Mutating a minibinder against a bacterial surface-adhesin protein E-like domain

The target is a bacterial surface-adhesin protein E-like domain-containing protein.

Target sequence: MKNIFIMSLFAFFVASSVSEGADWLHFVDSMQGDRCYIDVDSIERTAPDTMKVIRKVEPEHSQDIASLVSSLEMDCKGSRIKSIEETTYFKNGTTQTSRGNNQFRKINPDDLDEALLELVCSLKKM

Starting minibinder: LSRVAKDFFKFLKEQREAGADEEEMRREFRKFLARERAKGATPEELQFVADVFEEFLKLFRRFN

In silico complex, binder last:
Amino acid sequence: MKNIFIMSLFAFFVASSVSEGADWLHFVDSMQGDRCYIDVDSIERTAPDTMKVIRKVEPEHSQDIASLVSSLEMDCKGSRIKSIEETTYFKNGTTQTSRGNNQFRKINPDDLDEALLELVCSLKKM
Amino acid sequence: LSRVAKDFFKFLKEQREAGADEEEMRREFRKFLARERAKGATPEELQFVADVFEEFLKLFRRFN
Repeated sequence: MKNIFIMSLFAFFVASSVSEGADWLHFVDSMQGDRCYIDVDSIERTAPDTMKVIRKVEPEHSQDIASLVSSLEMDCKGSRIKSIEETTYFKNGTTQTSRGNNQFRKINPDDLDEALLELVCSLKKM
Repeated sequence: LSRVAKDFFKFLKEQREAGADEEEMRREFRKFLARERAKGATPEELQFVADVFEEFLKLFRRFN
């Protein structure tokens, strides 16, 4: 028997059993049941009204995608969000990283963007 | 978002706009939970937002 299969099994099991990566805060679910998290250690104020955060979304109803991880910048005064970089983690273990559109867009009152913005922007001291 | 979740993030915005400190936010959060319970929030919904609130306060202390 090739050792490759044994190592792959133990590597996946160990990675799944040990939570030594990002400290993910599950803060909300979408109406579709997608679970939304932030990496609490990634939160950074880069300017008086600007915050950065890494967000993870675990879609409930995707056949291919395990999670979507986005590096985001938020304009807390203008209620705008910009995607800097996005990584898709596929259920088959592969990943794909792409550049975000890197343009601020105004959030509408919606379920996830508003929740994210209010959570992160409320960390800012007055 | 569920009604309780929408109400919770509105609560955070109100505390930010008021310039509330941690003790003020804790007092107001207890009132928030009571109001949500009176409006029919389940114990599971209340516990979830309470857990998020405690993690938020940890982050709030780090930033301030």

All structures and binding outcomes here are computed predictions, not measurements.

Problem: Is predicted binding enhanced by N64Q, with the starting design as our baseline?

Solution: Yes, enhanced. N64, in the binder's closing loop, hydrogen bonds to the backbone of target L123 and K125. The longer glutamine only grazes them, while binder R62 gains a hydrogen bond to the backbone of target V40. That exchange does not obviously explain the gain. N64Q joins the baseline.

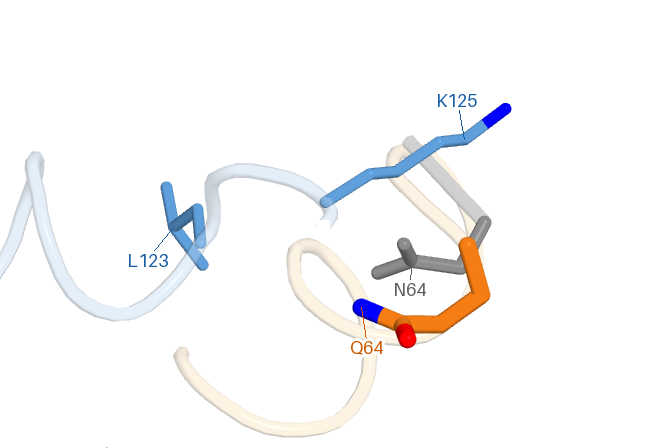
N64Q beside target L123 and K125, with the old side chain gray, the new one orange and target residues blue. These views use one predicted model apiece and draw its polar contacts as dashes; the text goes by what most predictions agree on, which may be fewer bonds.

Problem: Does V52I make the binder hold the target better?

Solution: No, it is predicted to bind worse. Valine and isoleucine both rest against target F27 from the binder's third helix. The extra carbon finds no new partner, so perhaps there is little room for it. We keep valine.

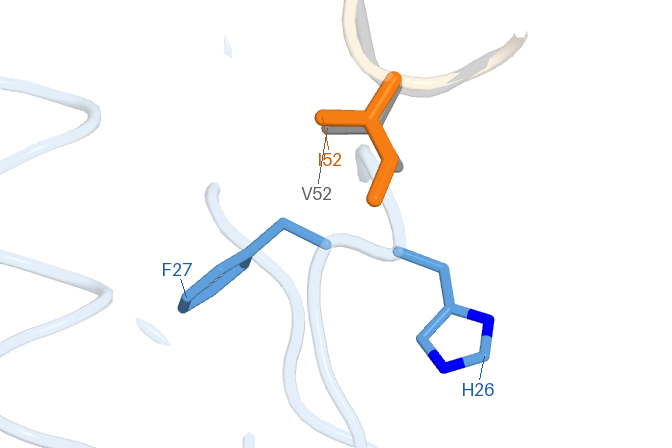
V52I with target H26 and F27.

Problem: What is the expected outcome of V4A together with F60W?

Solution: Probably much improved binding. Binder position 4, in the first helix, has no lasting target contact either way. In the third helix, W60 lies against target L123 as F60 does, and binder F9 now also reaches target E118. The broader indole ring may cover the leucine better, but neither mutation is tested alone. Both enter the baseline.

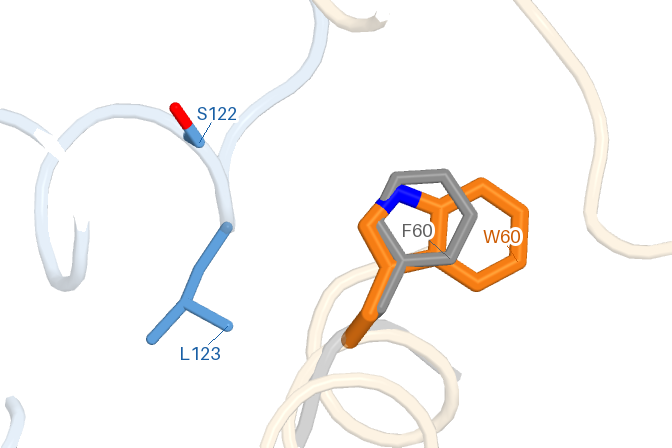
F60W with target S122 and L123.

Problem: Is binding enhanced by combining E17I and L59K?

Solution: No, it is predicted to be greatly diminished. Binder E17, in the first helix, makes no steady contact, whereas L59, in the third, nestles against target V40, I43 and L123. The variant cannot be placed reliably on the target. Burying a charge among those hydrophobic residues is a plausible cause, though E17I may contribute. Neither is kept.

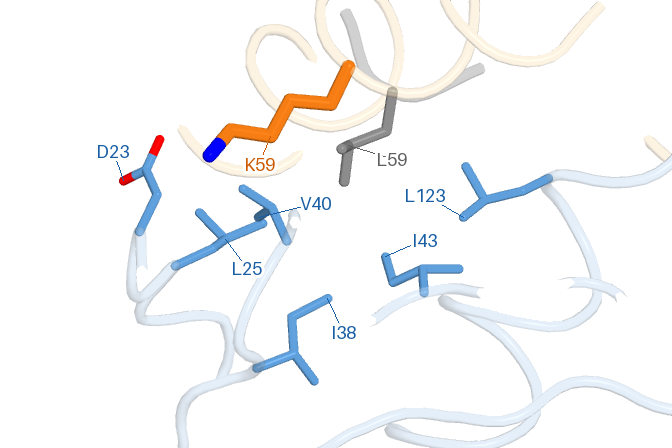
L59K laid onto the baseline pose, near target L25, V40, I43 and L123.

Problem: Does F9Q give us a better binder?

Solution: Yes, predicted binding goes up. From the binder's first helix, F9 touches target F27, V28, A115, E118 and L119. Glutamine retains only A115 and E118. A neutral amide may sit comfortably beside the glutamate, but the contacts alone do not account for the improvement. F9Q is carried forward.

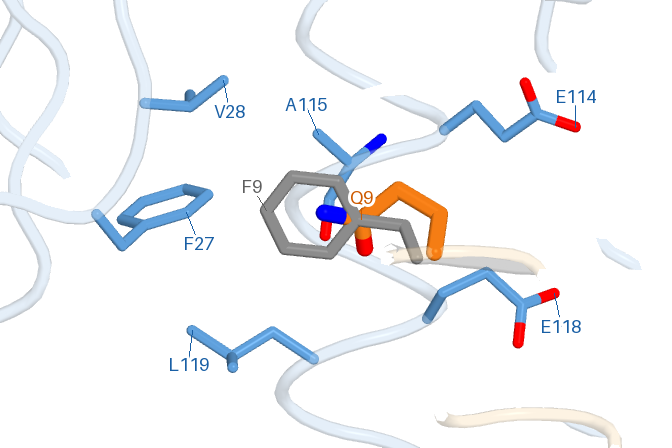
F9Q among target F27, V28, A115, E118 and L119.

Problem: What should we expect from Q9F, R16Y and Q64E together?

Solution: Probably improved binding. The restored F9 recovers target F27, V28 and L119. Further along the first helix, R16 touches only target S122, while tyrosine also lies along K124 and M126 and hydrogen bonds to K124. The binder's last residue remains marginal, brushing target R45 and K125 instead of K124 and M126.

Elsewhere, binder K10 gains a salt bridge to target D110, and binder L1 and W60 reach target L112 and K125, respectively. Binder L59 loses target I43, and binder R62 its bond to target V40. Since glutamine has just beaten phenylalanine at position 9, the benefit may come from the other mutations, but we cannot apportion it. All three enter the baseline.

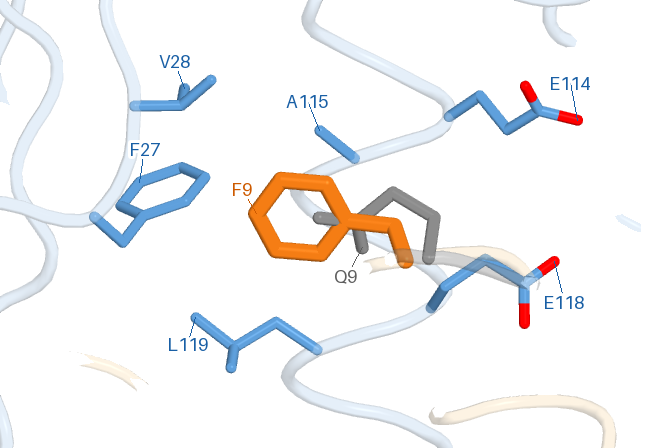
Q9F among target F27, V28, A115, E118 and L119.

Problem: Is binding to the target enhanced by F9R?

Solution: No, modelled binding falls steeply. Arginine forms salt bridges with target D110 and E114 and still touches E118, but abandons F27, V28, A115 and L119. Binder K10 loses its own bridge to target D110, and binder L1 loses target L112. Remember that glutamine gives up much of the same hydrophobic contact without harm, so the likelier trouble is arginine's charge and reach, which may disrupt neighbouring interactions. F9 stays.

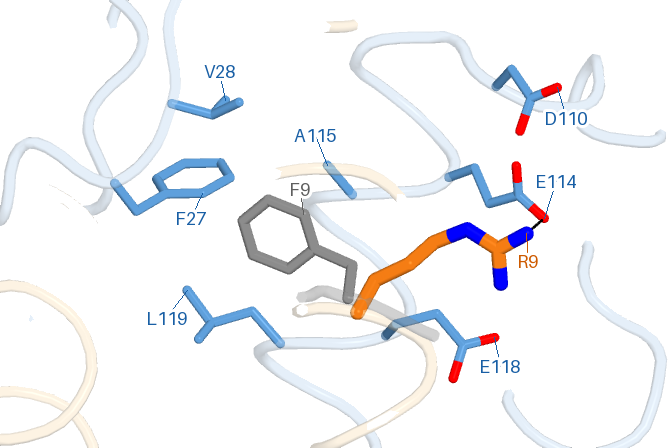
F9R with target F27, V28, D110, E114 and E118.

Problem: Do Y16R and F48Y together make the design bind better?

Solution: No, it is expected to bind worse. R16 forms a salt bridge with target E118 and touches C121 and S122, but gives up K124 and M126. In the binder's third helix, Y48 keeps the contacts with target H26, F27 and V28 and adds hydrogen bonds to the backbone of the latter two. Binder E64 gains a salt bridge to target K125, while binder L1 loses target L112. New polar bonds may not repay the cost of shedding water, though we cannot blame either mutation alone. The baseline stands.

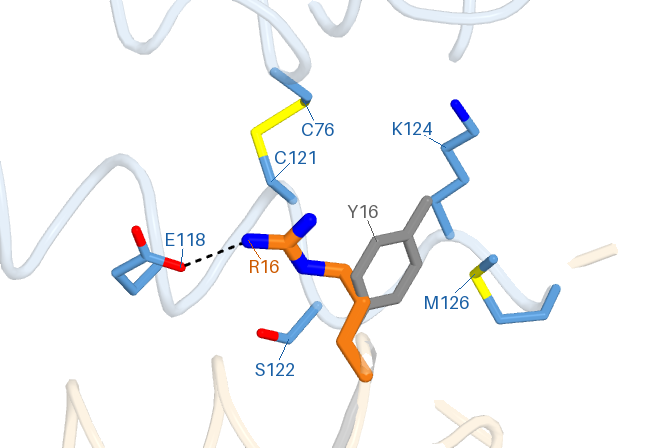
Y16R, with the old binder laid onto the new pose, near target E118, C121, S122, K124 and M126.

Problem: What is the expected binding outcome of L59G?

Solution: Probably much diminished binding. Binder L59 sits against target V40 and L123, and with glycine no trustworthy complex emerges. Glycine removes the hydrophobic side chain and tends to destabilize helices, and either effect could matter. Together with the L59K design, this suggests that the leucine is an anchor. We retain it.

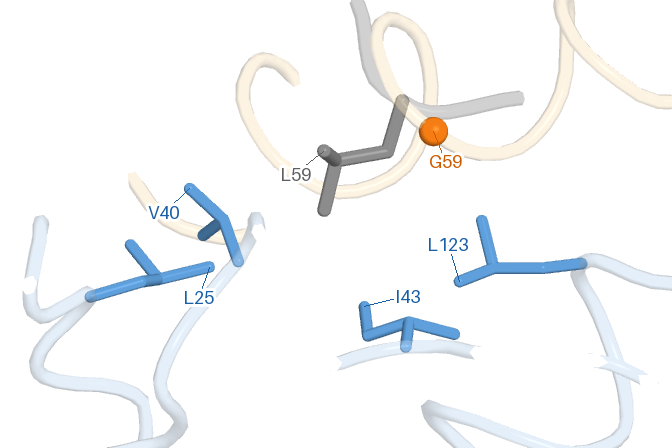
L59G laid onto the baseline pose, near target L25, V40, I43 and L123.

Problem: Is binding enhanced by the F48L variant?

Solution: No, predicted binding is essentially unaltered. Binder F48 spans H26, F27 and V28 on a target strand, while the smaller leucine reaches only H26. The ring's wider coverage appears dispensable. With nothing gained, the baseline keeps F48.

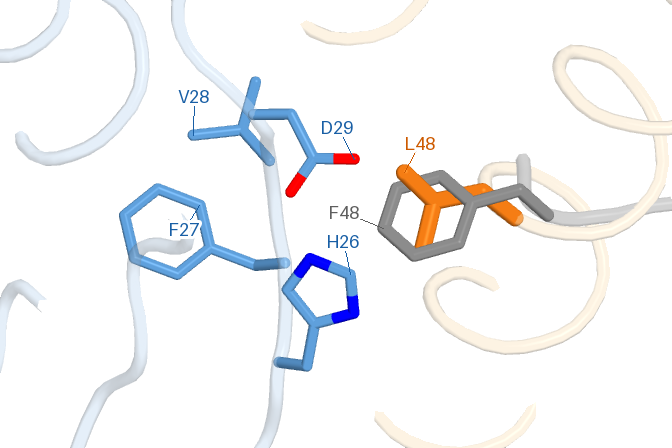
F48L beside target H26, F27, V28 and D29.

Problem: Does L1H tighten the binder's grip?

Solution: No, computed binding stays about the same. L1, in the binder's opening loop, touches target D110, D111 and L112, whereas histidine meets target M31. Binder K6 and K10 lose target D110, and binder F63 loses a backbone hydrogen bond to target K125. These contacts may contribute little, or the new one may compensate. L1 remains.

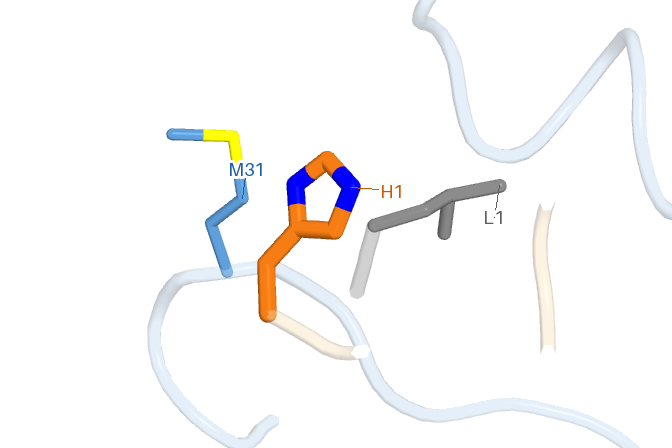
L1H near target M31, with the old binder laid onto the new pose.

Problem: What outcome should we expect from Y16F?

Solution: Probably unchanged binding. Phenylalanine loses the hydrogen bond to target K124 but still lies against S122, K124 and M126, and adds K125. Binder F63 again loses its backbone bond. We can infer that the ring matters more here than the hydroxyl. The baseline keeps tyrosine.

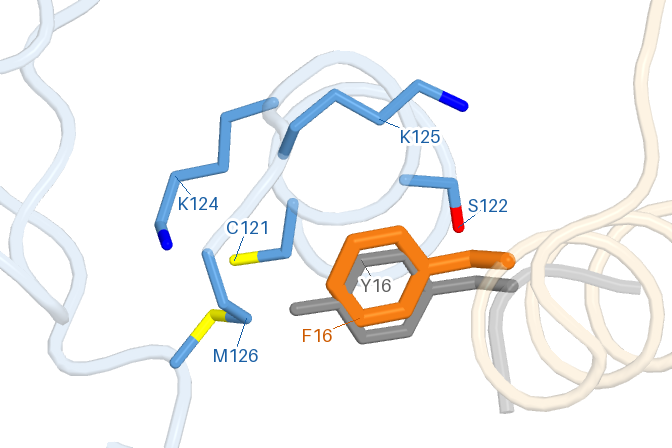
Y16F with target S122, K124, K125 and M126.

Problem: Is binding to the target enhanced by E55F?

Solution: No, the prediction is diminished binding. Binder E55, in the third helix, leans on target L25. Phenylalanine keeps that contact and adds target V40, while binder F63 loses its backbone bond. The last two designs tolerate that loss, so it is a poor explanation. The ring may instead crowd binder L59, which also uses target V40, or the site may prefer a polar group. E55 stays.

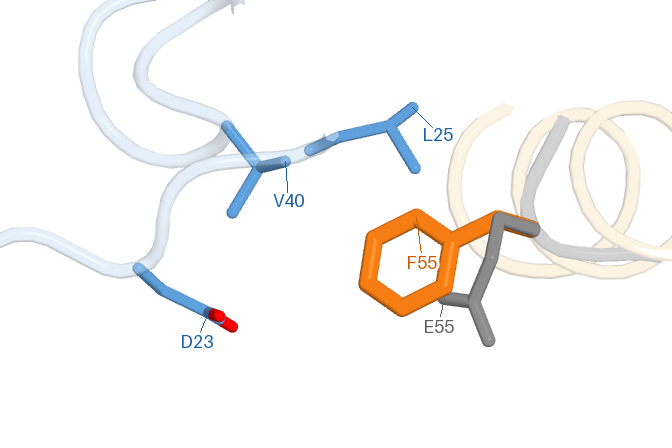
E55F near target D23, L25 and V40.

Problem: Do F9Y, L12A and Y16F together improve binding?

Solution: No, predicted binding is far worse. All three lie in the binder's first helix, and the variant's placement is too uncertain to read contacts. In the baseline, L12 rests on target L119 and makes a backbone hydrogen bond with target S122. Y16F alone is neutral, so suspicion falls on the others: alanine may leave a cavity, and Y9 may push a hydroxyl into the patch around target F27 and L119. None is adopted.

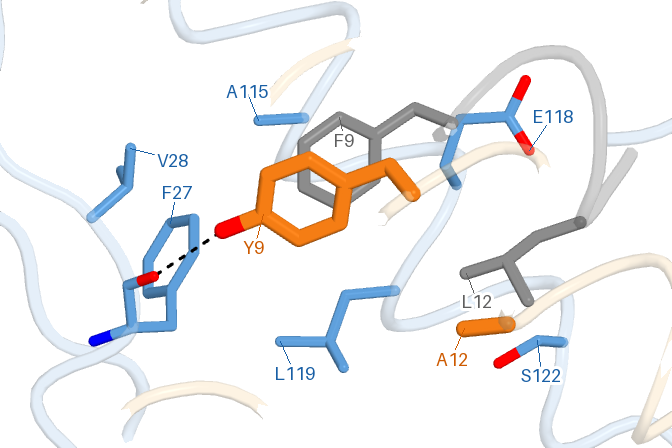
F9Y and L12A with target F27, V28, A115, E118, L119 and S122.

Problem: What is the expected binding outcome of L12H?

Solution: Probably a large loss of binding. Where binder L12 meets L119 on a target helix, histidine yields no dependable bound structure. This time the position is tested alone. A polar ring is presumably a poor substitute for leucine against leucine, and the L12A design fits the same need for hydrophobic bulk. We keep L12.

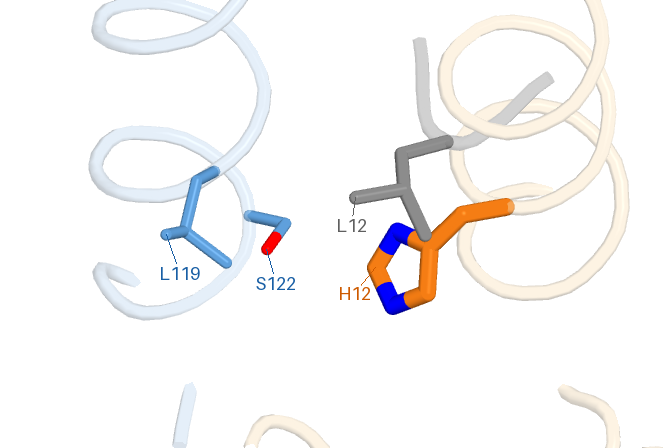
L12H beside target L119 and S122.

Problem: Is binding enhanced by V52I on our present baseline?

Solution: No, it is predicted to be sharply diminished. Both side chains again touch target F27, but now binder L1 loses target D111, binder K6 loses target D110, and binder L12 loses its backbone bond with target S122. These distant losses suggest that slight extra bulk shifts how the first helix sits. Valine stays.

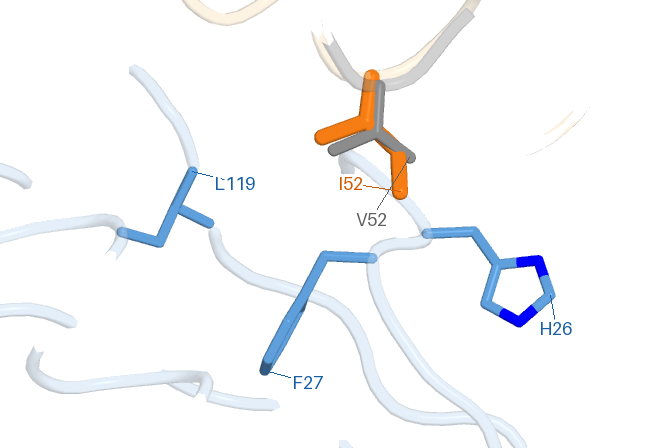
V52I with target H26, F27 and L119.

Problem: Do F9I and R62P make the design bind better?

Solution: No, it is expected to bind far worse. In the baseline, binder F9 reaches from target F27 and V28 across to A115, E118 and L119, while binder R62 only skims target V40 and D41. The variant has no reliable placement. Branched isoleucine may fit the ring's site poorly, and proline may break the end of the third helix, but we cannot separate the effects. Both are dropped.

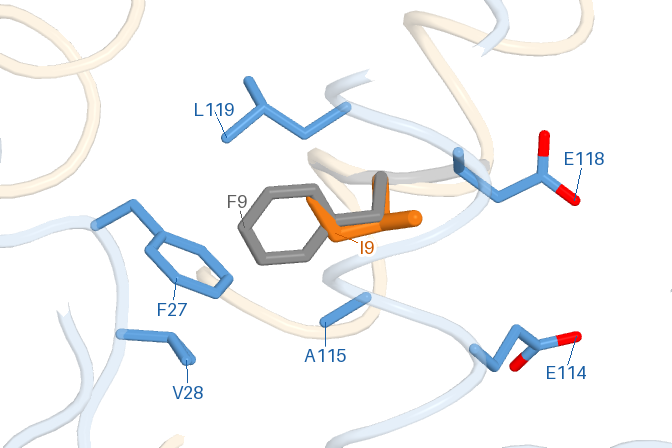
F9I laid onto the baseline pose, among target F27, V28, A115, E118 and L119.

The best design overall is therefore the baseline established by Q9F, R16Y and Q64E. It differs from the start by V4A, R16Y, F60W and N64E, and is predicted to bind far better, with a confidently modelled interface.

Final sequence: LSRAAKDFFKFLKEQYEAGADEEEMRREFRKFLARERAKGATPEELQFVADVFEEFLKLWRRFE

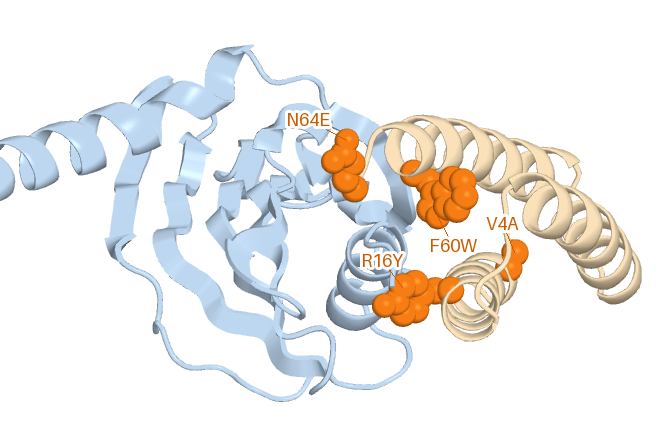
The final complex, with the target pale blue, the binder pale orange and the side chains changed from the start as orange spheres.

So what does this target want? The predictions favor a largely hydrophobic face, built from the binder's first and third helices, over target F27, V40, L119 and L123. The clearest preferences are for leucine at binder positions 12 and 59 and valine at 52. Binder F56 and F63 also cover target L123, though neither is tested. The better designs carry W60 against that same leucine, introduced together with A4, and an aromatic ring at 16 along target S122, K124 and M126, with the hydroxyl optional.

Binder position 9 accepts phenylalanine or neutral glutamine, which wins their only direct comparison, while position 48 tolerates leucine and position 1 histidine. The predictions argue against arginine at 9, small or polar replacements at 12 and 59, extra bulk at 52, phenylalanine in place of E55 and, less certainly, proline at 62. They favor preserving the fit of the hydrophobic face over simply adding salt bridges and hydrogen bonds.